# Changing an antibody Fv's interface with a Levilactobacillus XRE regulator

The starting design was an antibody Fv with both its heavy chain (HC) and light chain (LC) set against an XRE family transcriptional regulator from Levilactobacillus.

Target: MRMWLKRWRDVNGLTQKQAARAVEIPETTFASYEQGHRSPSVDRAKTIAEKMNDISRGEDVKWTYFFDDVVLISSTKRSEEVS

Starting design: VH: QVQLTESGPGLVAPSQSLSITCTVSGFSLTSRAVHWVRQPPGKGLEWLVVIKNDGKKEYNSALKSRLSISKDNSKSQVFLKMNSLQTDDTAMYYCARYPALDYWGQGTTLTVSS VL: DIELTQSPATLSVTPGDSVSLSCRASQSGIVASHWYQQKSHESPRLLIKYGDLRASGIPSRFSGSGSGTDFTLSINSVETEDFGMYFCQQTKDGISTFGGGTKLEIK

In silico complex, binder last:
Amino acid sequence: MRMWLKRWRDVNGLTQKQAARAVEIPETTFASYEQGHRSPSVDRAKTIAEKMNDISRGEDVKWTYFFDDVVLISSTKRSEEVS
Amino acid sequence: QVQLTESGPGLVAPSQSLSITCTVSGFSLTSRAVHWVRQPPGKGLEWLVVIKNDGKKEYNSALKSRLSISKDNSKSQVFLKMNSLQTDDTAMYYCARYPALDYWGQGTTLTVSS
Amino acid sequence: DIELTQSPATLSVTPGDSVSLSCRASQSGIVASHWYQQKSHESPRLLIKYGDLRASGIPSRFSGSGSGTDFTLSINSVETEDFGMYFCQQTKDGISTFGGGTKLEIK
Repeated sequence: MRMWLKRWRDVNGLTQKQAARAVEIPETTFASYEQGHRSPSVDRAKTIAEKMNDISRGEDVKWTYFFDDVVLISSTKRSEEVS
Repeated sequence: QVQLTESGPGLVAPSQSLSITCTVSGFSLTSRAVHWVRQPPGKGLEWLVVIKNDGKKEYNSALKSRLSISKDNSKSQVFLKMNSLQTDDTAMYYCARYPALDYWGQGTTLTVSS
Repeated sequence: DIELTQSPATLSVTPGDSVSLSCRASQSGIVASHWYQQKSHESPRLLIKYGDLRASGIPSRFSGSGSGTDFTLSINSVETEDFGMYFCQQTKDGISTFGGGTKLEIK
């Protein structure tokens, strides 16, 4: 399981379905990547990481995260101050 | 708080060039892409171009030969240029923040008339 | 590139009615789909992003649904402030397209 991918979704407030639409891949493909059942090609990983970084509110995603054993990413959403 | 503001010339003669500036505040141009969208009077929305946080650009294919976009991250400004203006380029021009265009400027009107 | 068809072009309703607005893409593929409201003399306002996620501050009477190339905006119990234009947008590979719009007007 790629917990960093789930954390990325949580930081951005997205379900798997919404995240898949945001990075323009099928929902089942996104779920399979998150669960660790499948790995993208290097070219696909780079494209997905670019799209994730276009919408990210956290640390930039590196395409190499899809191929690393342990990746940590912030799960804390940025809060807007109420004034 | 997020704000986008367009400024442009208002009235331009045919065959001339348009330069419009989008000034942003409340976010960094290194964190978010900015899109340009236009709306002719009484008509729908037409997407023009995006400049991404990393400076990559994508264009409406029908208008690509006439459009250019750039930005100055330190001044929080995005610049749209359109060449060879014709009367059907008359429209309201908006800039908007990505993703999902969640914040829009108030727009600036361009009239192309002799 | 994607062509988007919104239907109907005009929808005349009485406040309290529930309605659905359609947005269909000409080509298959996985897209990000968004919905906007535009009232007279105003800038567009984001309602729904990624097919079914309400934007911040949008009342729960607005909802999005759909899959593939067919997306729907639903408004349960239309209020008088809801009259205006509604546009869908789909994005693929950084290239964006808007639908032609649906006008929601008082009957």

Numbering is sequential along each chain, not by an antibody scheme. The LC lay along target L14 to P26 and reached target K51, while the HC loops met target E50 to R57. All structures and binding effects here are model predictions, and experiments might show otherwise.

## 1. HC R32E and LC D52V

When HC R32E and LC D52V were introduced, predicted binding declined sharply. HC R32 had sat near the like-charged target R57, while LC D52 had hydrogen-bonded to target Q18 and formed a salt bridge with target R21. No reliable pose emerged. Losing the aspartate's bonds may have outweighed any charge relief, but neither change was tested alone.

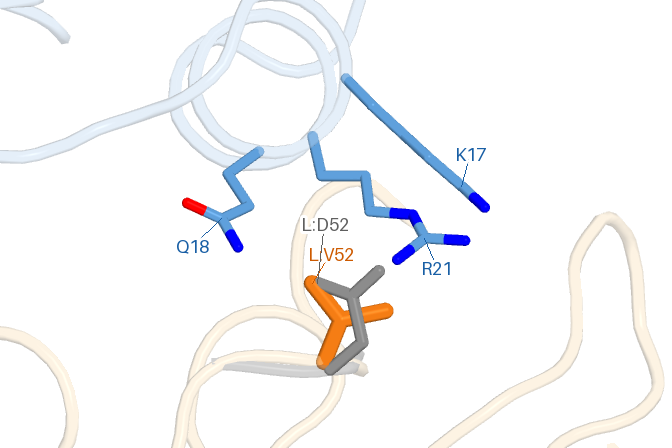
LC D52V overlaid on the earlier pose near target K17, Q18 and R21, with the old side chain gray, the new one orange and target residues blue. Dashes in these pictures mark polar contacts in a single prediction; the text follows the consensus of the predictions, so the two can differ.

## 2. HC R32K and HC Y98L

As a result of HC R32K and HC Y98L, modelled affinity increased greatly, making this candidate the current lead. In CDR-H1, lysine traded the like-charge approach to target R57 for a hydrogen bond to the target S56 backbone. In CDR-H3, tyrosine had rested against target D54 and I55, whereas leucine only grazed D54. Reduced repulsion may have helped, though the credit belongs to the pair.

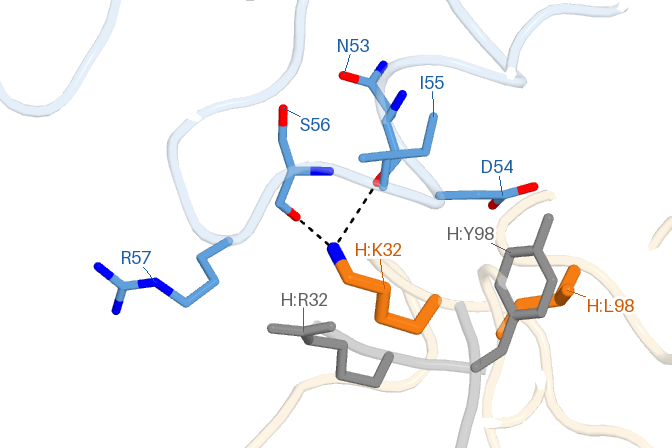
HC R32K and HC Y98L with target N53 through R57.

## 3. HC P99Y

After HC P99Y, the binder showed a large predicted loss in affinity. This CDR-H3 proline had nestled against target I55, and the variant could not be placed with confidence. The loop may depend on proline's backbone constraint.

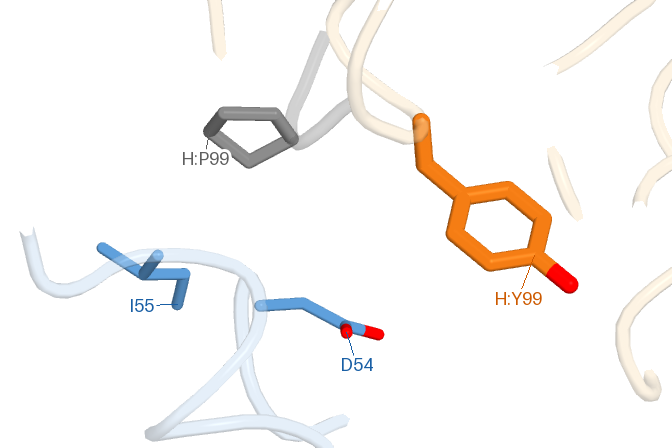
HC P99Y overlaid on the earlier pose beside target D54 and I55.

## 4. LC L53Y

With LC L53Y in the current lead, computed binding fell steeply. The CDR-H2 changes aside, LC L53 in CDR-L2 had lain against target Q18. An aromatic ring may be too bulky there, but no dependable pose was available to confirm it.

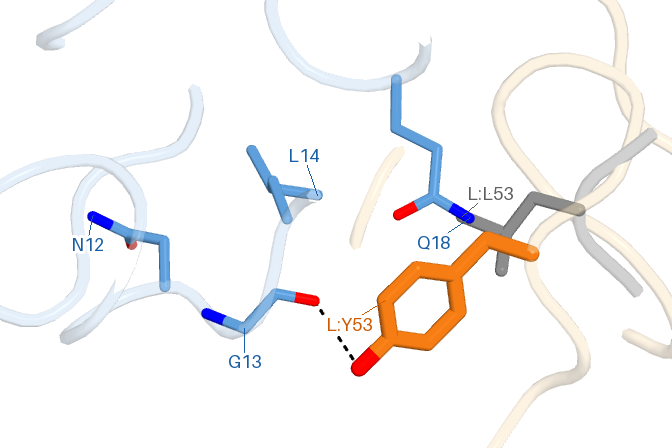
LC L53Y with target N12, G13, L14 and Q18.

## 5. HC K52L

HC K52L decreased predicted affinity greatly. This CDR-H2 lysine had paired with target D54 in the starting design but had no stable contact in the current lead. The variant's placement was uncertain, and the contacts did not explain the loss.

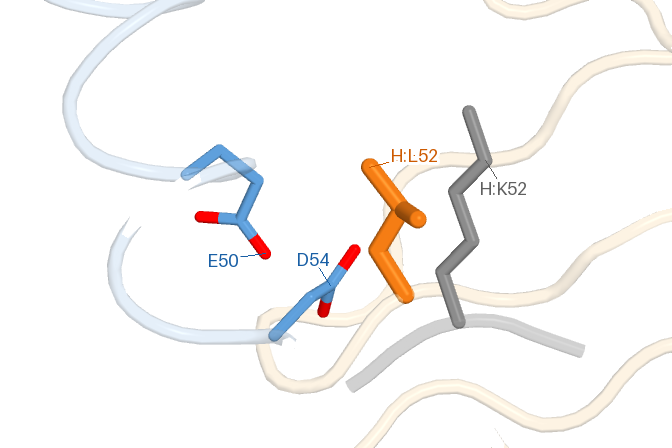
HC K52L with target E50 and D54.

## 6. LC I30N

After LC I30N, the binder showed a large gain in modelled affinity and became the current lead. In CDR-L1, asparagine lay against target E24, I25 and P26, just as isoleucine had. Elsewhere, LC D52 gained a salt bridge to target K17, and HC K56 lost its bridge to target E50. A polar side chain may better suit this target loop, with its acidic glutamate.

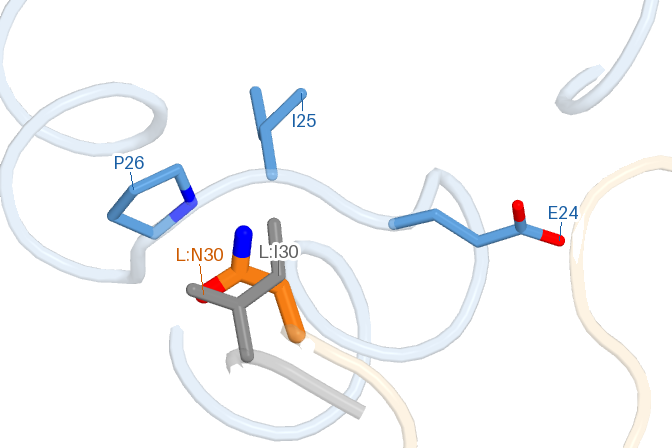
LC I30N with target E24, I25 and P26.

## 7. HC P99S

When HC P99S was introduced, predicted binding declined sharply. Proline had no persistent contact in the current lead, while serine made a backbone-to-backbone hydrogen bond with target D54. HC N53, K56 and L98 also picked up contacts with target D60, E50 and I55, respectively. However, LC V31, A32 and D52 lost theirs with target E24, R21 and K17. As with the tyrosine variant, removing proline may have loosened a loop that helps seat both chains.

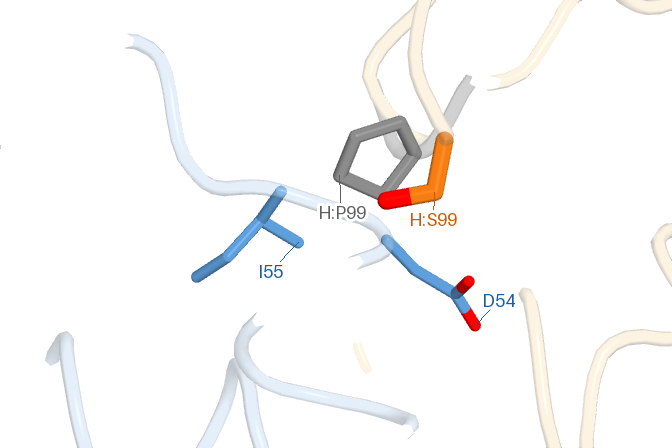
HC P99S with target D54 and I55.

## 8. HC L98S

As a result of HC L98S, computed affinity decreased. Both side chains only brushed target D54, and HC K32 gained a hydrogen bond to the target I55 backbone, so the contacts did not account for the decline. Leucine's bulk may support CDR-H3 itself.

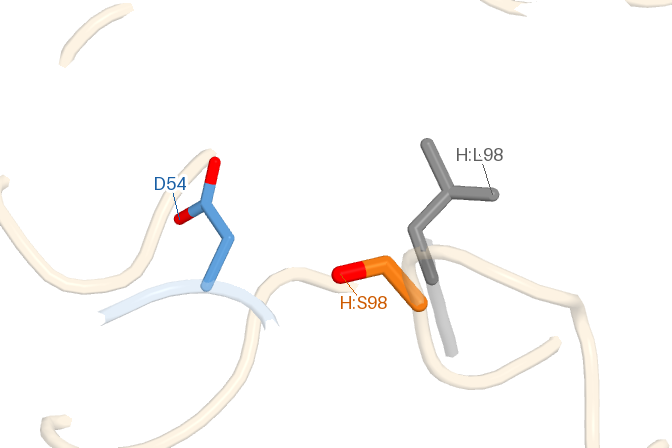
HC L98S with target D54.

## 9. HC K52L and LC K92E

After HC K52L and LC K92E, the binder showed a large predicted loss in affinity and had no trustworthy pose. The lysines had lightly touched target E50 and E24, respectively. A glutamate in CDR-L3 could repel target E24, but HC K52L had already been damaging alone, so the LC change's share was unclear.

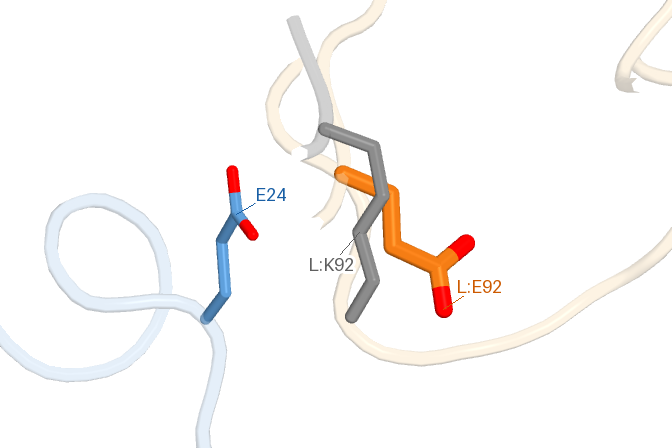
LC K92E with target E24.

## 10. LC N30Y

When LC N30Y was introduced, modelled binding held about steady, and the current lead kept asparagine. Tyrosine covered the same target residues, E24, I25 and P26. Both side chains carry a polar group that isoleucine lacks, suggesting that polarity mattered more than size.

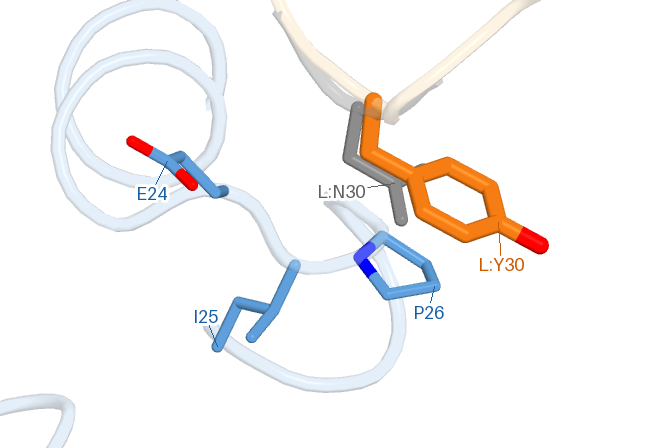
LC N30Y with target E24, I25 and P26.

## 11. LC D93N

As a result of LC D93N, predicted affinity dropped greatly. The CDR-L3 aspartate had formed a salt bridge with target K51 and a backbone hydrogen bond to target E24, despite sharing E24's charge. The neutral amide gave no reliable pose, suggesting that the attraction to target K51 was worth more than relieving that repulsion.

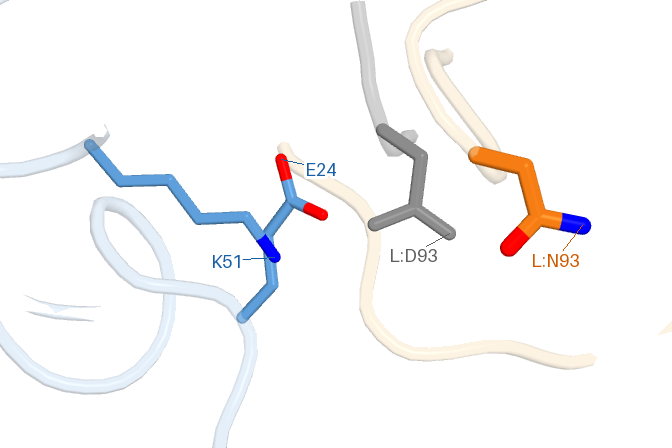
LC D93N overlaid on the earlier pose near target E24 and K51.

## 12. HC N53R

After HC N53R, the binder showed a gain in computed affinity and became the current lead. The CDR-H2 asparagine had made no consistent contact. Arginine formed a salt bridge with target D60, lay against target N53 and hydrogen-bonded to its backbone. Its reach and charge probably outweighed its closeness to target R78. Meanwhile, HC K56 regained its bridge to target E50, and LC D52 lost its bridge to target K17.

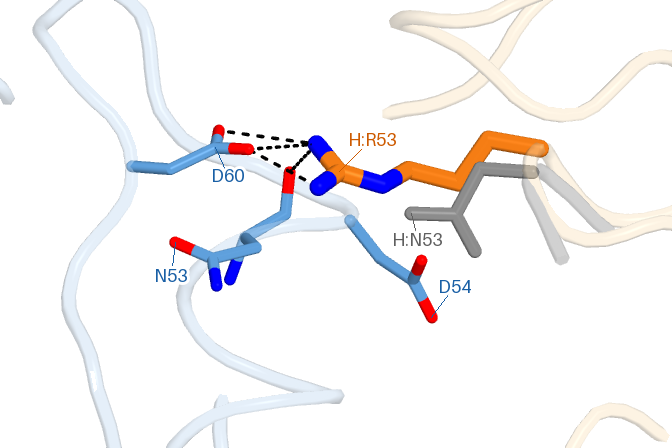
HC N53R with target N53, D54 and D60.

## 13. HC L98S and LC A32P

When HC L98S and LC A32P were introduced, predicted binding declined steeply, leaving the pose uncertain. HC L98 had skimmed target D54, and LC A32 had sat against target R21. Proline may have distorted CDR-L1, but it was never tested alone, and the serine had already been unfavorable.

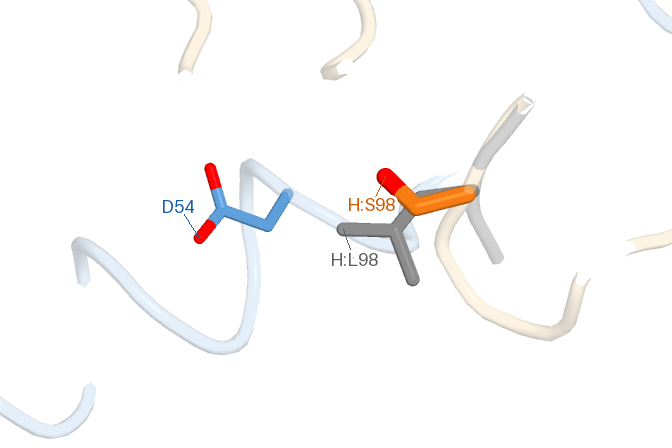
HC L98S overlaid on the earlier pose beside target D54.

## 14. LC T91S and LC K92R

With LC T91S and LC K92R, modelled affinity roughly held, and neither change was kept. LC position 91 grazed target E24 before and after. LC K92 had packed against that glutamate and formed a salt bridge, whereas arginine hardly reached it. The contacts did not explain why this cost so little.

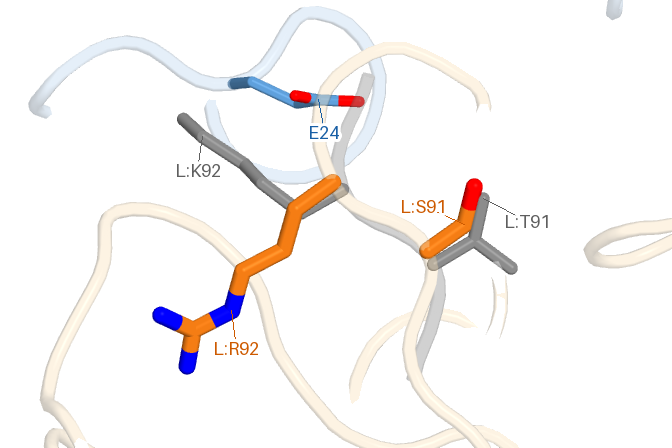
LC K92R and LC T91S with target E24.

## 15. HC Y103F

After HC Y103F, the binder showed a large loss in predicted affinity. The CDR-H3 tyrosine had no lasting target contact, and phenylalanine just brushed target V82. Elsewhere, LC V31 and A32 lost their packing against target E24 and R21. The hydroxyl may therefore help position the binding loops indirectly.

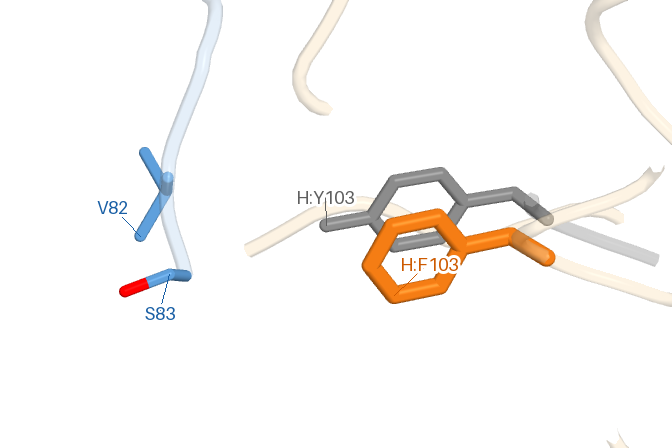
HC Y103F with target V82 and S83.

## 16. LC T91S

When LC T91S was introduced alone, computed binding stayed about level, and the current lead was unchanged. Threonine and serine both made only glancing contact with target E24, so the methyl group seemed to contribute little.

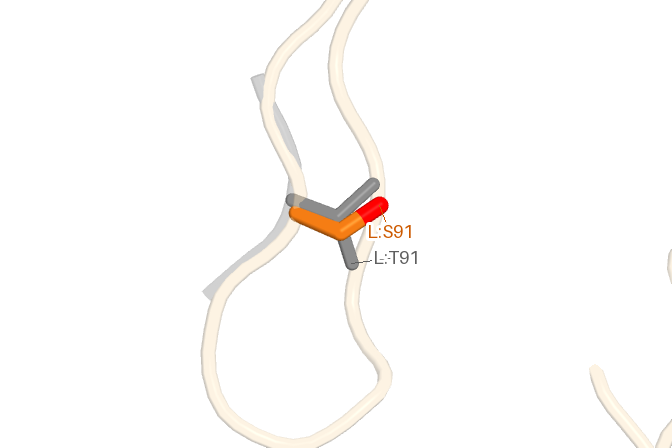
LC T91S, with no target residue close enough to draw.

## The final design and what the predictions favor

Candidate 12 was the best overall, carrying HC R32K, HC N53R, HC Y98L and LC I30N. Its predicted binding was far better than the starting design's, and its interface was modelled with confidence.

Final design: VH: QVQLTESGPGLVAPSQSLSITCTVSGFSLTSKAVHWVRQPPGKGLEWLVVIKRDGKKEYNSALKSRLSISKDNSKSQVFLKMNSLQTDDTAMYYCARLPALDYWGQGTTLTVSS VL: DIELTQSPATLSVTPGDSVSLSCRASQSGNVASHWYQQKSHESPRLLIKYGDLRASGIPSRFSGSGSGTDFTLSINSVETEDFGMYFCQQTKDGISTFGGGTKLEIK

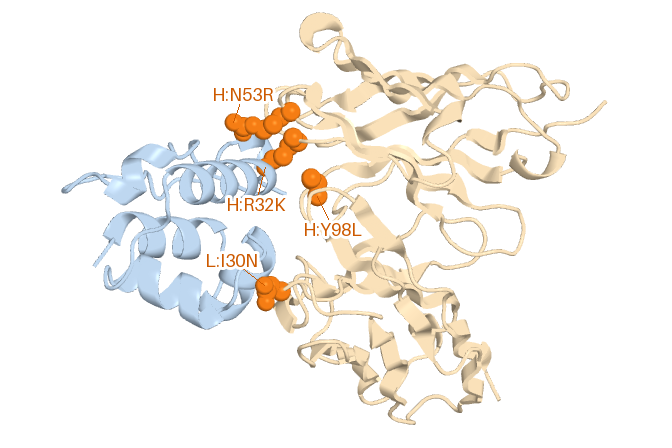
The whole final complex, with the target pale blue, the binder pale orange and side chains that differ from the start as orange spheres.

On the HC, the predictions favored positive side chains facing the target's acidic residues. In the final model, HC R53 paired with target D60, HC K56 with target E50, and HC K32 and R97 with target E81. Lysine at HC 32 was favored in combination with leucine at HC 98.

On the LC, they favored a polar-tipped residue at position 30, asparagine or tyrosine, against target E24 to P26. Lysine or arginine suited LC 92 near target E24, and aspartate suited LC 93 opposite target K51. LC Y50, D52 and L53 supplied aromatic packing, hydrogen bonding and aliphatic contact around target Q18.

The predictions argued against neutralizing LC D93, putting tyrosine at LC 53 or shrinking HC L98 to serine. They also favored keeping HC K52, P99 and Y103, whose replacement was costly even when they made little direct contact with the target.